# Nanobody substitutions against a bacterial deaminase

The target is bacterial 2-iminobutanoate/2-iminopropanoate deaminase.

Target sequence: MITYINPPQLGDYSGSGLSSGTATDRFVYAAGLALDQNTMKRRADAETIADEVRICLENIGIILAEQGLTLRNVVKTTCYLRDETYRGEFITAYKAVFDPGPYPARCSFVLGLASNLRVQIEAVAAKNADET

Starting nanobody, numbered sequentially along the chain: QLQLQESGPGLVKPSETLSLTCTVSGGFKLTGLYFWGWIRQPPGKGLEWIGHILVTGITKYEPSLENRVTISVDTSKNQFSLKLSSVTAADTAVYYCARLEGRNKPDHRGQGTLVTVSS

Predicted starting complex, target first:
Amino acid sequence: MITYINPPQLGDYSGSGLSSGTATDRFVYAAGLALDQNTMKRRADAETIADEVRICLENIGIILAEQGLTLRNVVKTTCYLRDETYRGEFITAYKAVFDPGPYPARCSFVLGLASNLRVQIEAVAAKNADET
Amino acid sequence: QLQLQESGPGLVKPSETLSLTCTVSGGFKLTGLYFWGWIRQPPGKGLEWIGHILVTGITKYEPSLENRVTISVDTSKNQFSLKLSSVTAADTAVYYCARLEGRNKPDHRGQGTLVTVSS
């Protein structure tokens, strides 16, 4: 059974053809964006790279909580940076969220991002056997 | 090491609101890695889960208590709190704050604080 996860706190993305997250029996897939639903641009409170990283991961946490999971359940992140110069601040902020570890498997890429975003993160989280 | 400490009044009058605060310390912060919550143990009974909060504000409560319970978080103070309204003698218990690994799975608890509901 596939569950489609659309927390009201994150707004309604159905007009753009996506869910905030999806789940199977074993995994949850979540996308974290610091996007303002009214303007379709980066949120004003995402002032720094660190703010944007924190917001991405908080939004992933909101999605996971719909399935009774937390960021502790994340097994993999894929991270997208608009500019290589963000890498230092990104790593510091990302690490602070997952400290003291262990940490998810992570890939990070440098590429163009829509909607004036500087950071975008997607995650895969695993359900514990006792929580299905 | 992770330390959770309950604080608040140990005596509450019937019909009033029980209010407790949990302070997280020992080099740890309130994060979205865990749920943060409250459990209690009435005299001579087992542990009861009251509810929990994600640091973004999302809560889940024990259904029998949910109309009387509020859990909140203040990340700037590294604290989270419990309010239980309209208390009766049945709410007399040792109250523990806890870090929860997944729903209803505490991995660390405070030492507990006795709250007595009495006239």
């Amino acid at each position: 059974m596939i569950t489609y996860i659309n927390p009201p706190q994150l707004g309604d993305y159905s007009g753009s053809g996506l869910s905030s997250g999806t789940a199977t029996d074993r995994f949850v897939y979540a996308a974290g964006l610091a996007l303002d639903q009214n303007t379709m641009k980066r949120r004003a409170d995402a002032e720094t790279i660190a703010d944007e990283v924190r917001i991405c991961l908080e939004n992933i946490g909101i999605i996971l909580a719909e399935q009774g999971l937390t960021l502790r359940n994340v097994v993999k992140t894929t991270c997208y940076l608009r500019d290589e110069t963000y890498r230092g601040e990104f790593i510091t902020a990302y690490k602070a969220v997952f400290d003291p570890g262990p940490y998810p498997a992570r890939c990070s890429f440098v590429l163009g991002l829509a909607s004036n975003l500087r950071v975008q993160i997607e995650a895969v989280a695993a359900k514990n056997a006792d929580e299905t | 090491q992770l330390q959770l400490q309950e604080s608040g009044p140990g005596l509450v009058k019937p019909s009033e609101t029980l209010s407790l605060t949990c302070t997280v310390s020992g080099g740890f912060k309130l994060t979205g890695l865990y749920f943060w919550g409250w459990i209690r143990q009435p005299p001579g009974k087992g542990l009861e889960w009251i509810g929990h909060i994600l640091v973004t504000g999302i809560t889940k409560y024990e259904p029998s208590l949910e109309n009387r319970v509020t859990i909140s978080v203040d990340t700037s103070k590294n604290q989270f709190s419990l309010k239980l309204s309209s208390v009766t003698a049945a709410d007399t218990a040792v109250y523990y704050c806890a870090r929860l690994e997944g729903r209803n799975k505490p991995d660390h608890r405070g030492q507990g604080t006795l709250v007595t509901v009495s006239s």

All structures and outcomes here are computed predictions, with no experiment behind them.

## G102I

What happens when the binder's G102, a CDR3 glycine that only grazes target G68, becomes isoleucine? Predicted affinity decreases, and the starting sequence remains the template, the design on which the next substitution is made. The model cannot place this variant reliably, so its contacts are unknown. A bulky, branched side chain may be hard to fit beside this target loop.

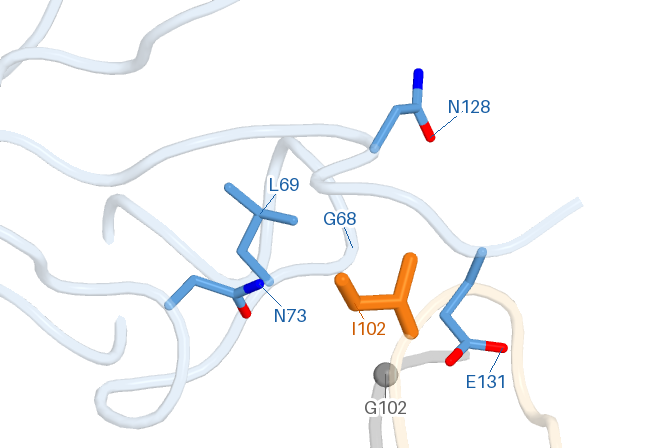
G102I near target G68, L69, N73, N128 and E131, with the old side chain in gray, the new one in orange and target residues in blue. Each close-up shows one of several predicted models, with close polar atoms joined by dashes; the text goes by what most predictions agree on, which may be fewer bonds.

## L33M

In CDR1, L33 rests against target L71, R72 and F98, while its backbone hydrogen-bonds to target T70. How does methionine compare?

Predicted affinity is about the same, so the template keeps leucine. M33 makes the same contacts, while binder L54 picks up target G61 and binder E101 forms a salt bridge with target R72. Methionine is hydrophobic and similar in size, which probably lets it fill the same space.

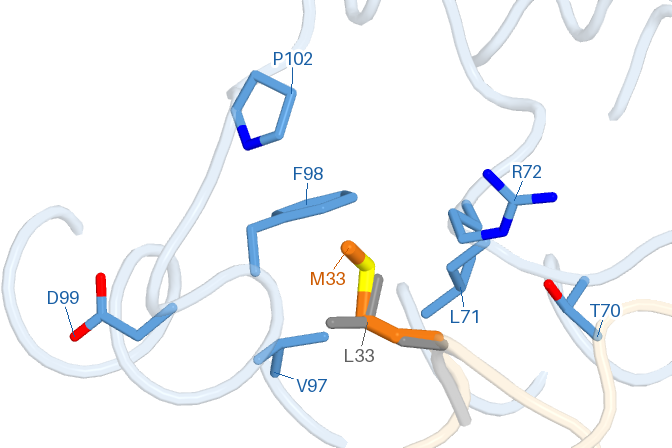
L33M with nearby target residues, including T70, L71, R72 and F98.

## L54T

The binder's L54, in CDR2, lightly brushes G61, I62 and A65 on a target helix. What does threonine do here?

Predicted affinity decreases sharply, and leucine stays. No dependable binding pose emerges. Such light contacts hardly explain so large a loss, though leucine may shelter a nonpolar patch that the shorter, more polar threonine cannot cover.

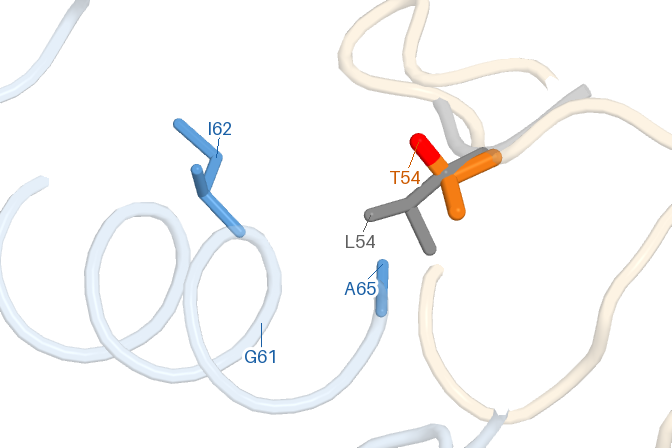
L54T beside target G61, I62 and A65.

## F35Y

What is the effect of turning F35 into tyrosine, given that this CDR1 ring lies against target A65, G68, L69 and T70? The result is a large decrease in predicted affinity, with no trustworthy model of the complex, and F35 is retained. Tyrosine adds only a hydroxyl, so the site may lack either the room or a hydrogen-bonding partner for it.

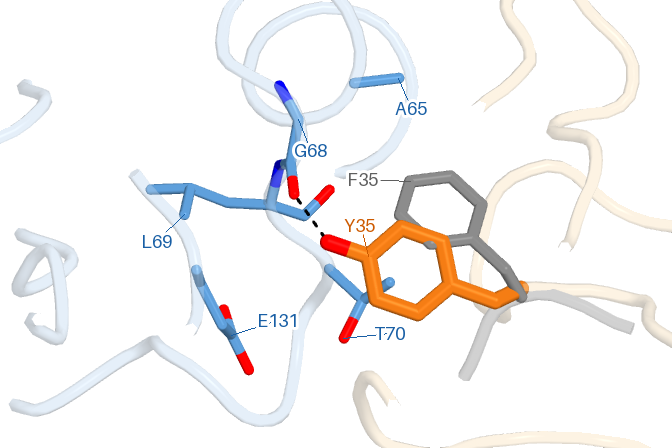
F35Y among target A65, G68, L69, T70 and E131.

## G102S

The template still has G102, in faint contact with target G68. How does serine fare in its place?

Predicted affinity increases greatly, and G102S enters the template. S102 sits against target L69 and hydrogen-bonds to target E131. Its CDR3 neighbors engage too: E101 gains a backbone hydrogen bond to target T70 and contact with target R72, and R103 bonds backbone to backbone with target G68. Binder G32 loses its backbone bond to target L71. Serine seems small enough to fit where isoleucine may not, and its hydroxyl could help settle the loop.

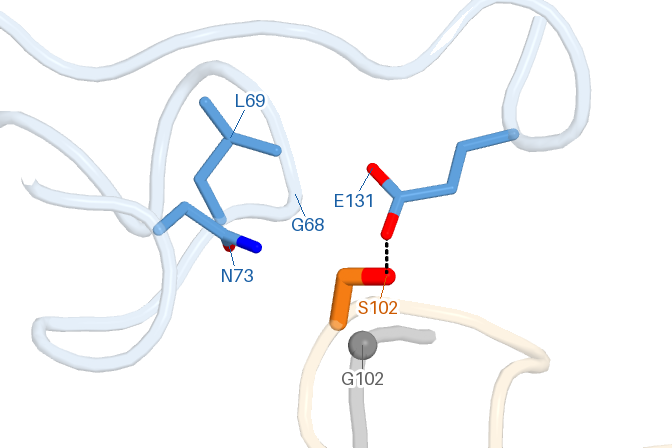
G102S beside target G68, L69, N73 and E131.

## T56M+K105H

Binder T56, in CDR2, now only skims target I62, and K105, in CDR3, just reaches target N128 and E131. What follows when they become methionine and histidine, respectively?

Predicted affinity decreases steeply, and neither substitution is kept. The binder's placement becomes uncertain. A long methionine might crowd the target helix, but this design alone cannot separate the two changes.

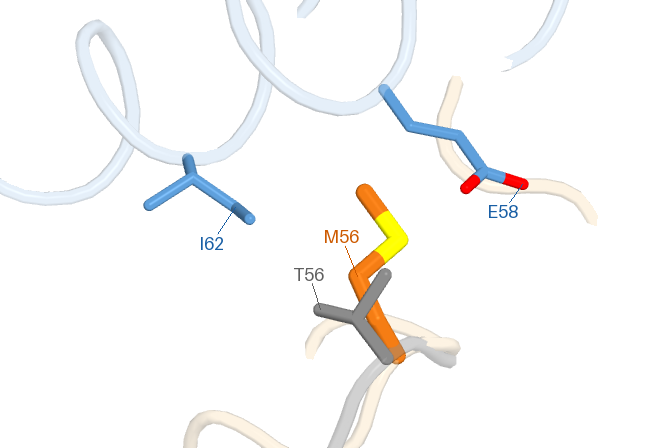
T56M next to target E58 and I62.

## S102N

Binder S102 touches target L69 and hydrogen-bonds to target E131. What if it becomes asparagine, another polar residue?

A large decrease in predicted affinity leaves serine in the template. N102 makes no lasting target contact, and the backbone bonds from binder E101 and R103 to target T70 and G68 disappear. Gains elsewhere, including a salt bridge from binder E101 to target R72, do not compensate. Polarity alone appears insufficient: the side chain probably also has to be small for CDR3 to lie close.

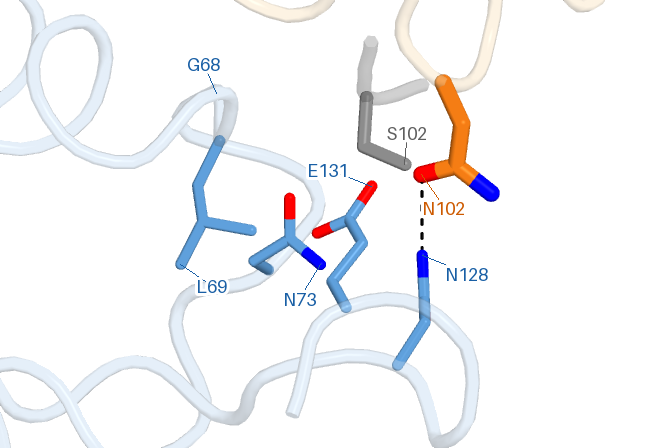
S102N with target G68, L69, N73, N128 and E131.

## I58V

In CDR2, I58 leans on target Q9 and I62. What comes of using valine, one carbon smaller?

Predicted affinity decreases, so I58 stays. V58 still meets target I62 but no longer Q9. Binder T56 gains contact with target I62, while binder L33 loses a backbone bond to target R72. Isoleucine's extra reach plausibly helps it span this surface in the current template.

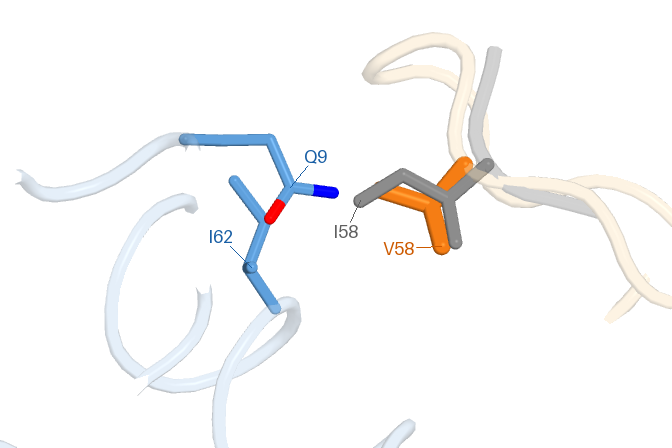
I58V beside target Q9 and I62.

## G32I

How does the design respond when G32, a CDR1 glycine in marginal contact with target L71, becomes isoleucine? Predicted affinity increases, and G32I joins G102S in the template. I32 nestles against E58 on a target helix. Although glutamate is charged at its tip, its stem is nonpolar, so isoleucine may cover surface that glycine leaves open. It may also make the loop less flexible.

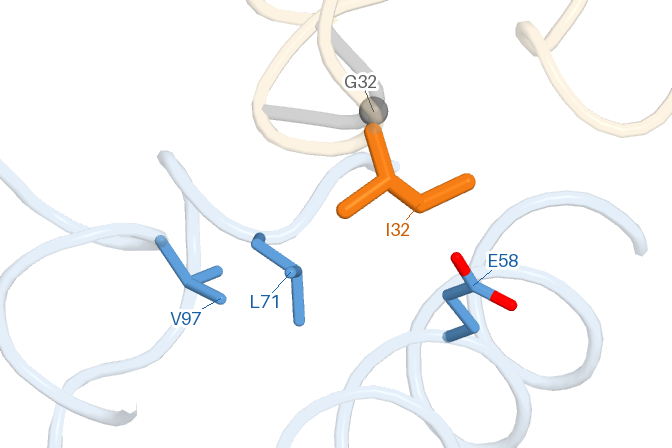
G32I near target E58, L71 and V97.

## R103Q+P106I

In CDR3, R103 rests on target G68 and shares a backbone hydrogen bond with it, while P106 has no persistent target contact. What do glutamine at 103 and isoleucine at 106 do together?

The pair increases predicted affinity, and both are carried forward. Q103 makes the same contacts as arginine, and I106 stays off the target, so the contacts do not explain the gain. Removing a positive charge or releasing proline's backbone constraint could contribute, but neither substitution can be credited alone.

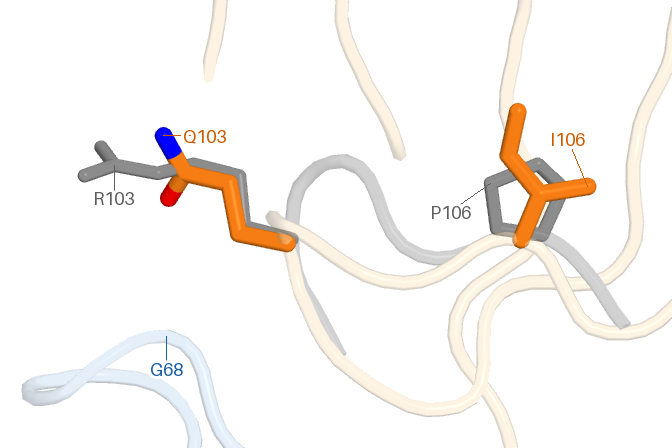
R103Q+P106I with target G68.

## F35R

Binder F35 still covers target A65, G68, L69 and T70. How does arginine perform in this spot?

Predicted affinity decreases heavily, the model finds no convincing pose, and phenylalanine remains. Burying a charge against these uncharged residues is probably costly. Together with the tyrosine result, this suggests a snug site suited to a plain hydrophobic ring.

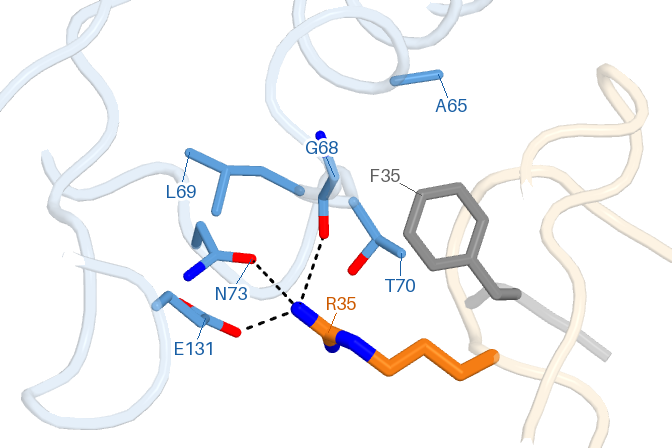
F35R with surrounding target residues, including A65, G68, L69 and T70.

## I58V+I106L

Binder I58 contacts target Q9 and I62, whereas binder I106 has no regular partner on the target. What happens with valine at 58 and leucine at 106?

Predicted affinity holds roughly level, and the template is unchanged. V58 only grazes the same target residues, L106 remains unengaged, and binder T56 gains contact with target E58. I58V alone was unfavorable earlier, so either the newer template or I106L may cushion the loss of reach.

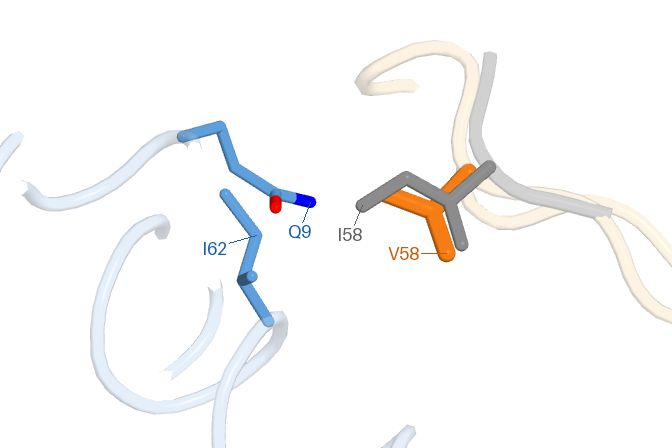
I58V near target Q9 and I62.

## N104D

In CDR3, N104 lies against target E131. What does aspartate, similar in shape but negatively charged, do here?

There is little change in predicted affinity, and N104 stays. D104 has no consistent target contact, perhaps because it and the target glutamate repel each other. The original contact seems to contribute little.

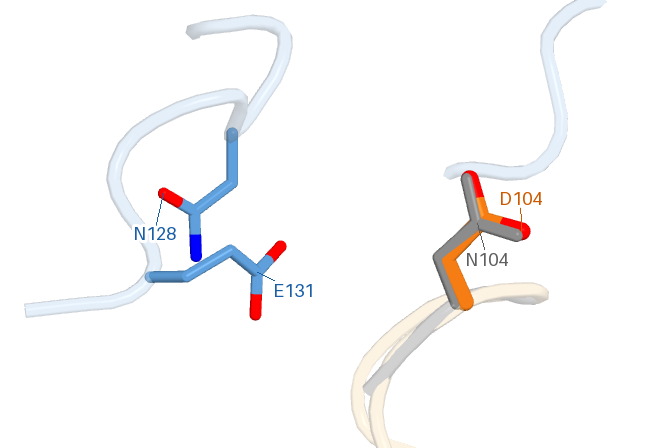
N104D beside target N128 and E131.

## I106E

What if binder I106, which makes no sustained contact with the target, becomes glutamate? Predicted affinity is essentially unchanged, and the template keeps isoleucine. E106 does not engage the target either. Tolerance of both hydrophobic and charged side chains suggests that the earlier gain from R103Q+P106I does not depend on isoleucine specifically.

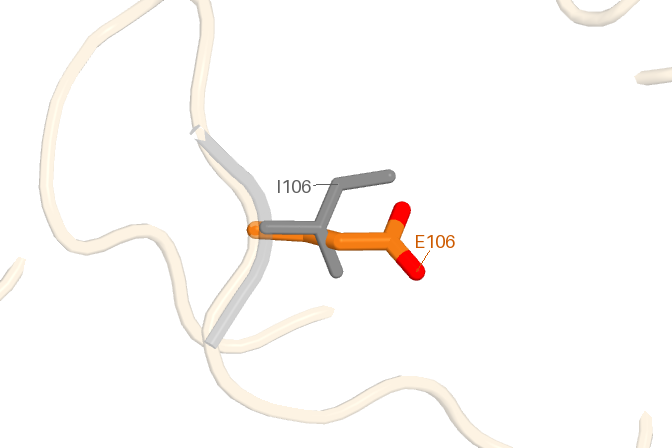
I106E, with no target residue close enough to be drawn.

## K105H

Binder K105 sits at the edge of contact with target N128 and E131. How does histidine fare as the only substitution?

Predicted affinity stays about where it was, so lysine is kept. H105 touches and hydrogen-bonds to target N128, and binder N104 bonds to the backbone of target D130. These bonds may simply replace ones made with water. The result also points toward T56M as the cause of the loss in T56M+K105H, although the template has changed since.

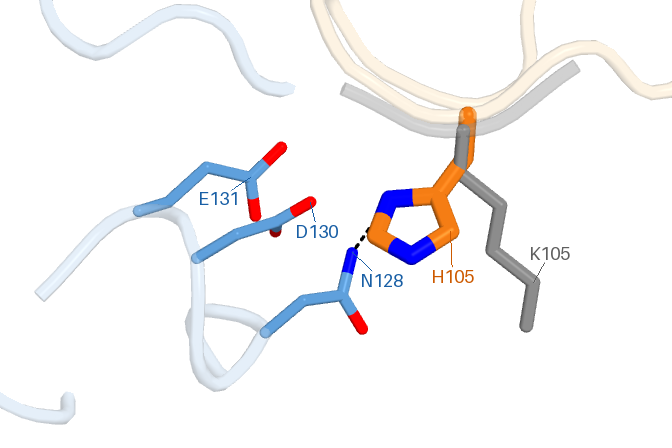
K105H near target N128, D130 and E131.

## S102Y+N104R

In this template, binder S102 touches target L69 and binder N104 touches target E131. What is the effect of tyrosine at 102 and arginine at 104?

Predicted affinity decreases greatly, and neither is adopted. Y102 reaches target L69 and N73, but R104 finds no stable partner. Binder E101 loses its backbone bond to target T70 and its contact with target R72, and binder L33 loses its backbone bond to that arginine. Tyrosine may wedge the surfaces apart, which would fit the results for isoleucine and asparagine at 102, but N104R could share the blame.

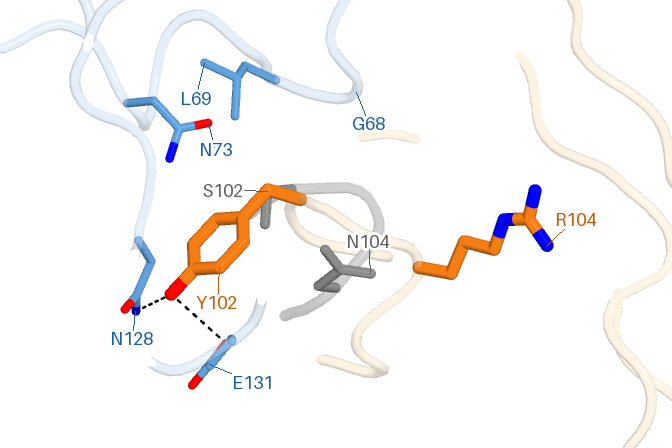
S102Y+N104R with target G68, L69, N73, N128 and E131.

## K105N

What does the shorter, neutral asparagine do in place of binder K105, which brushes target N128 and E131? Predicted affinity hardly moves, and the template stands. N105 skims only target N128, and binder L33 loses its backbone bond to target R72. As with histidine, the result suggests that lysine's charge matters little here.

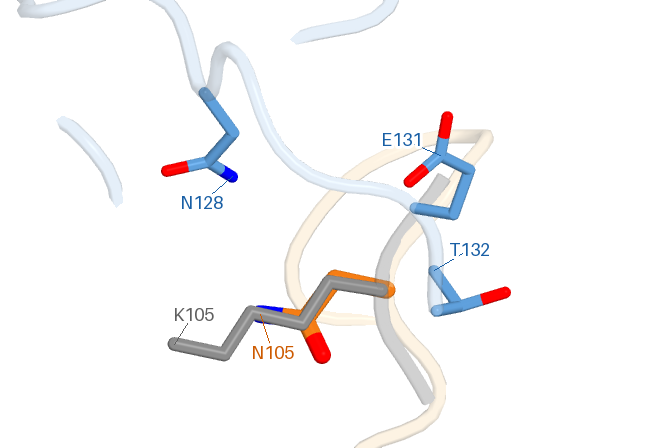
K105N beside target N128, E131 and T132.

## The best design: G32I+G102S+R103Q+P106I

Final sequence: QLQLQESGPGLVKPSETLSLTCTVSGGFKLTILYFWGWIRQPPGKGLEWIGHILVTGITKYEPSLENRVTISVDTSKNQFSLKLSSVTAADTAVYYCARLESQNKIDHRGQGTLVTVSS

Relative to the starting nanobody, predicted affinity increases greatly, and the interface is modelled with confidence.

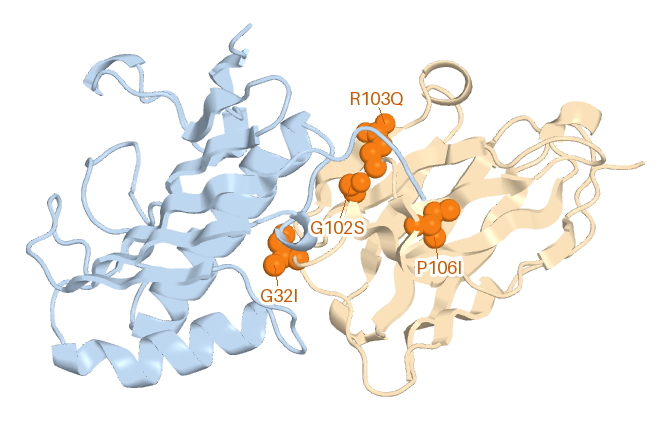
The whole final complex, with the target in pale blue, the binder in pale orange and the side chains that differ from the start as orange spheres.

## What this target wants from a binder

The predictions favor a binder that grips the target's G68 to R72 stretch with hydrophobic side chains and backbone hydrogen bonds. In CDR1, that means phenylalanine at 35, leucine or methionine at 33, and isoleucine over glycine at 32, reaching target E58 and L71. In CDR2, they favor leucine at 54 and isoleucine at 58 against target I62, although the cost of valine at 58 appears to depend on context.

In CDR3, the strongest predicted preference is for a small, polar serine at 102, flanked by backbone bonds from binder 101 and 103 to target T70 and G68. R103Q+P106I is favored as a pair. Binder positions 104 to 106 tolerate the single substitutions tried, and extra hydrogen bonds to the target's tail bring no clear predicted benefit.

The binder changes that the predictions argue against are a hydroxyl or positive charge at 35, threonine at 54, side chains larger than serine at 102 and, less certainly, methionine at 56.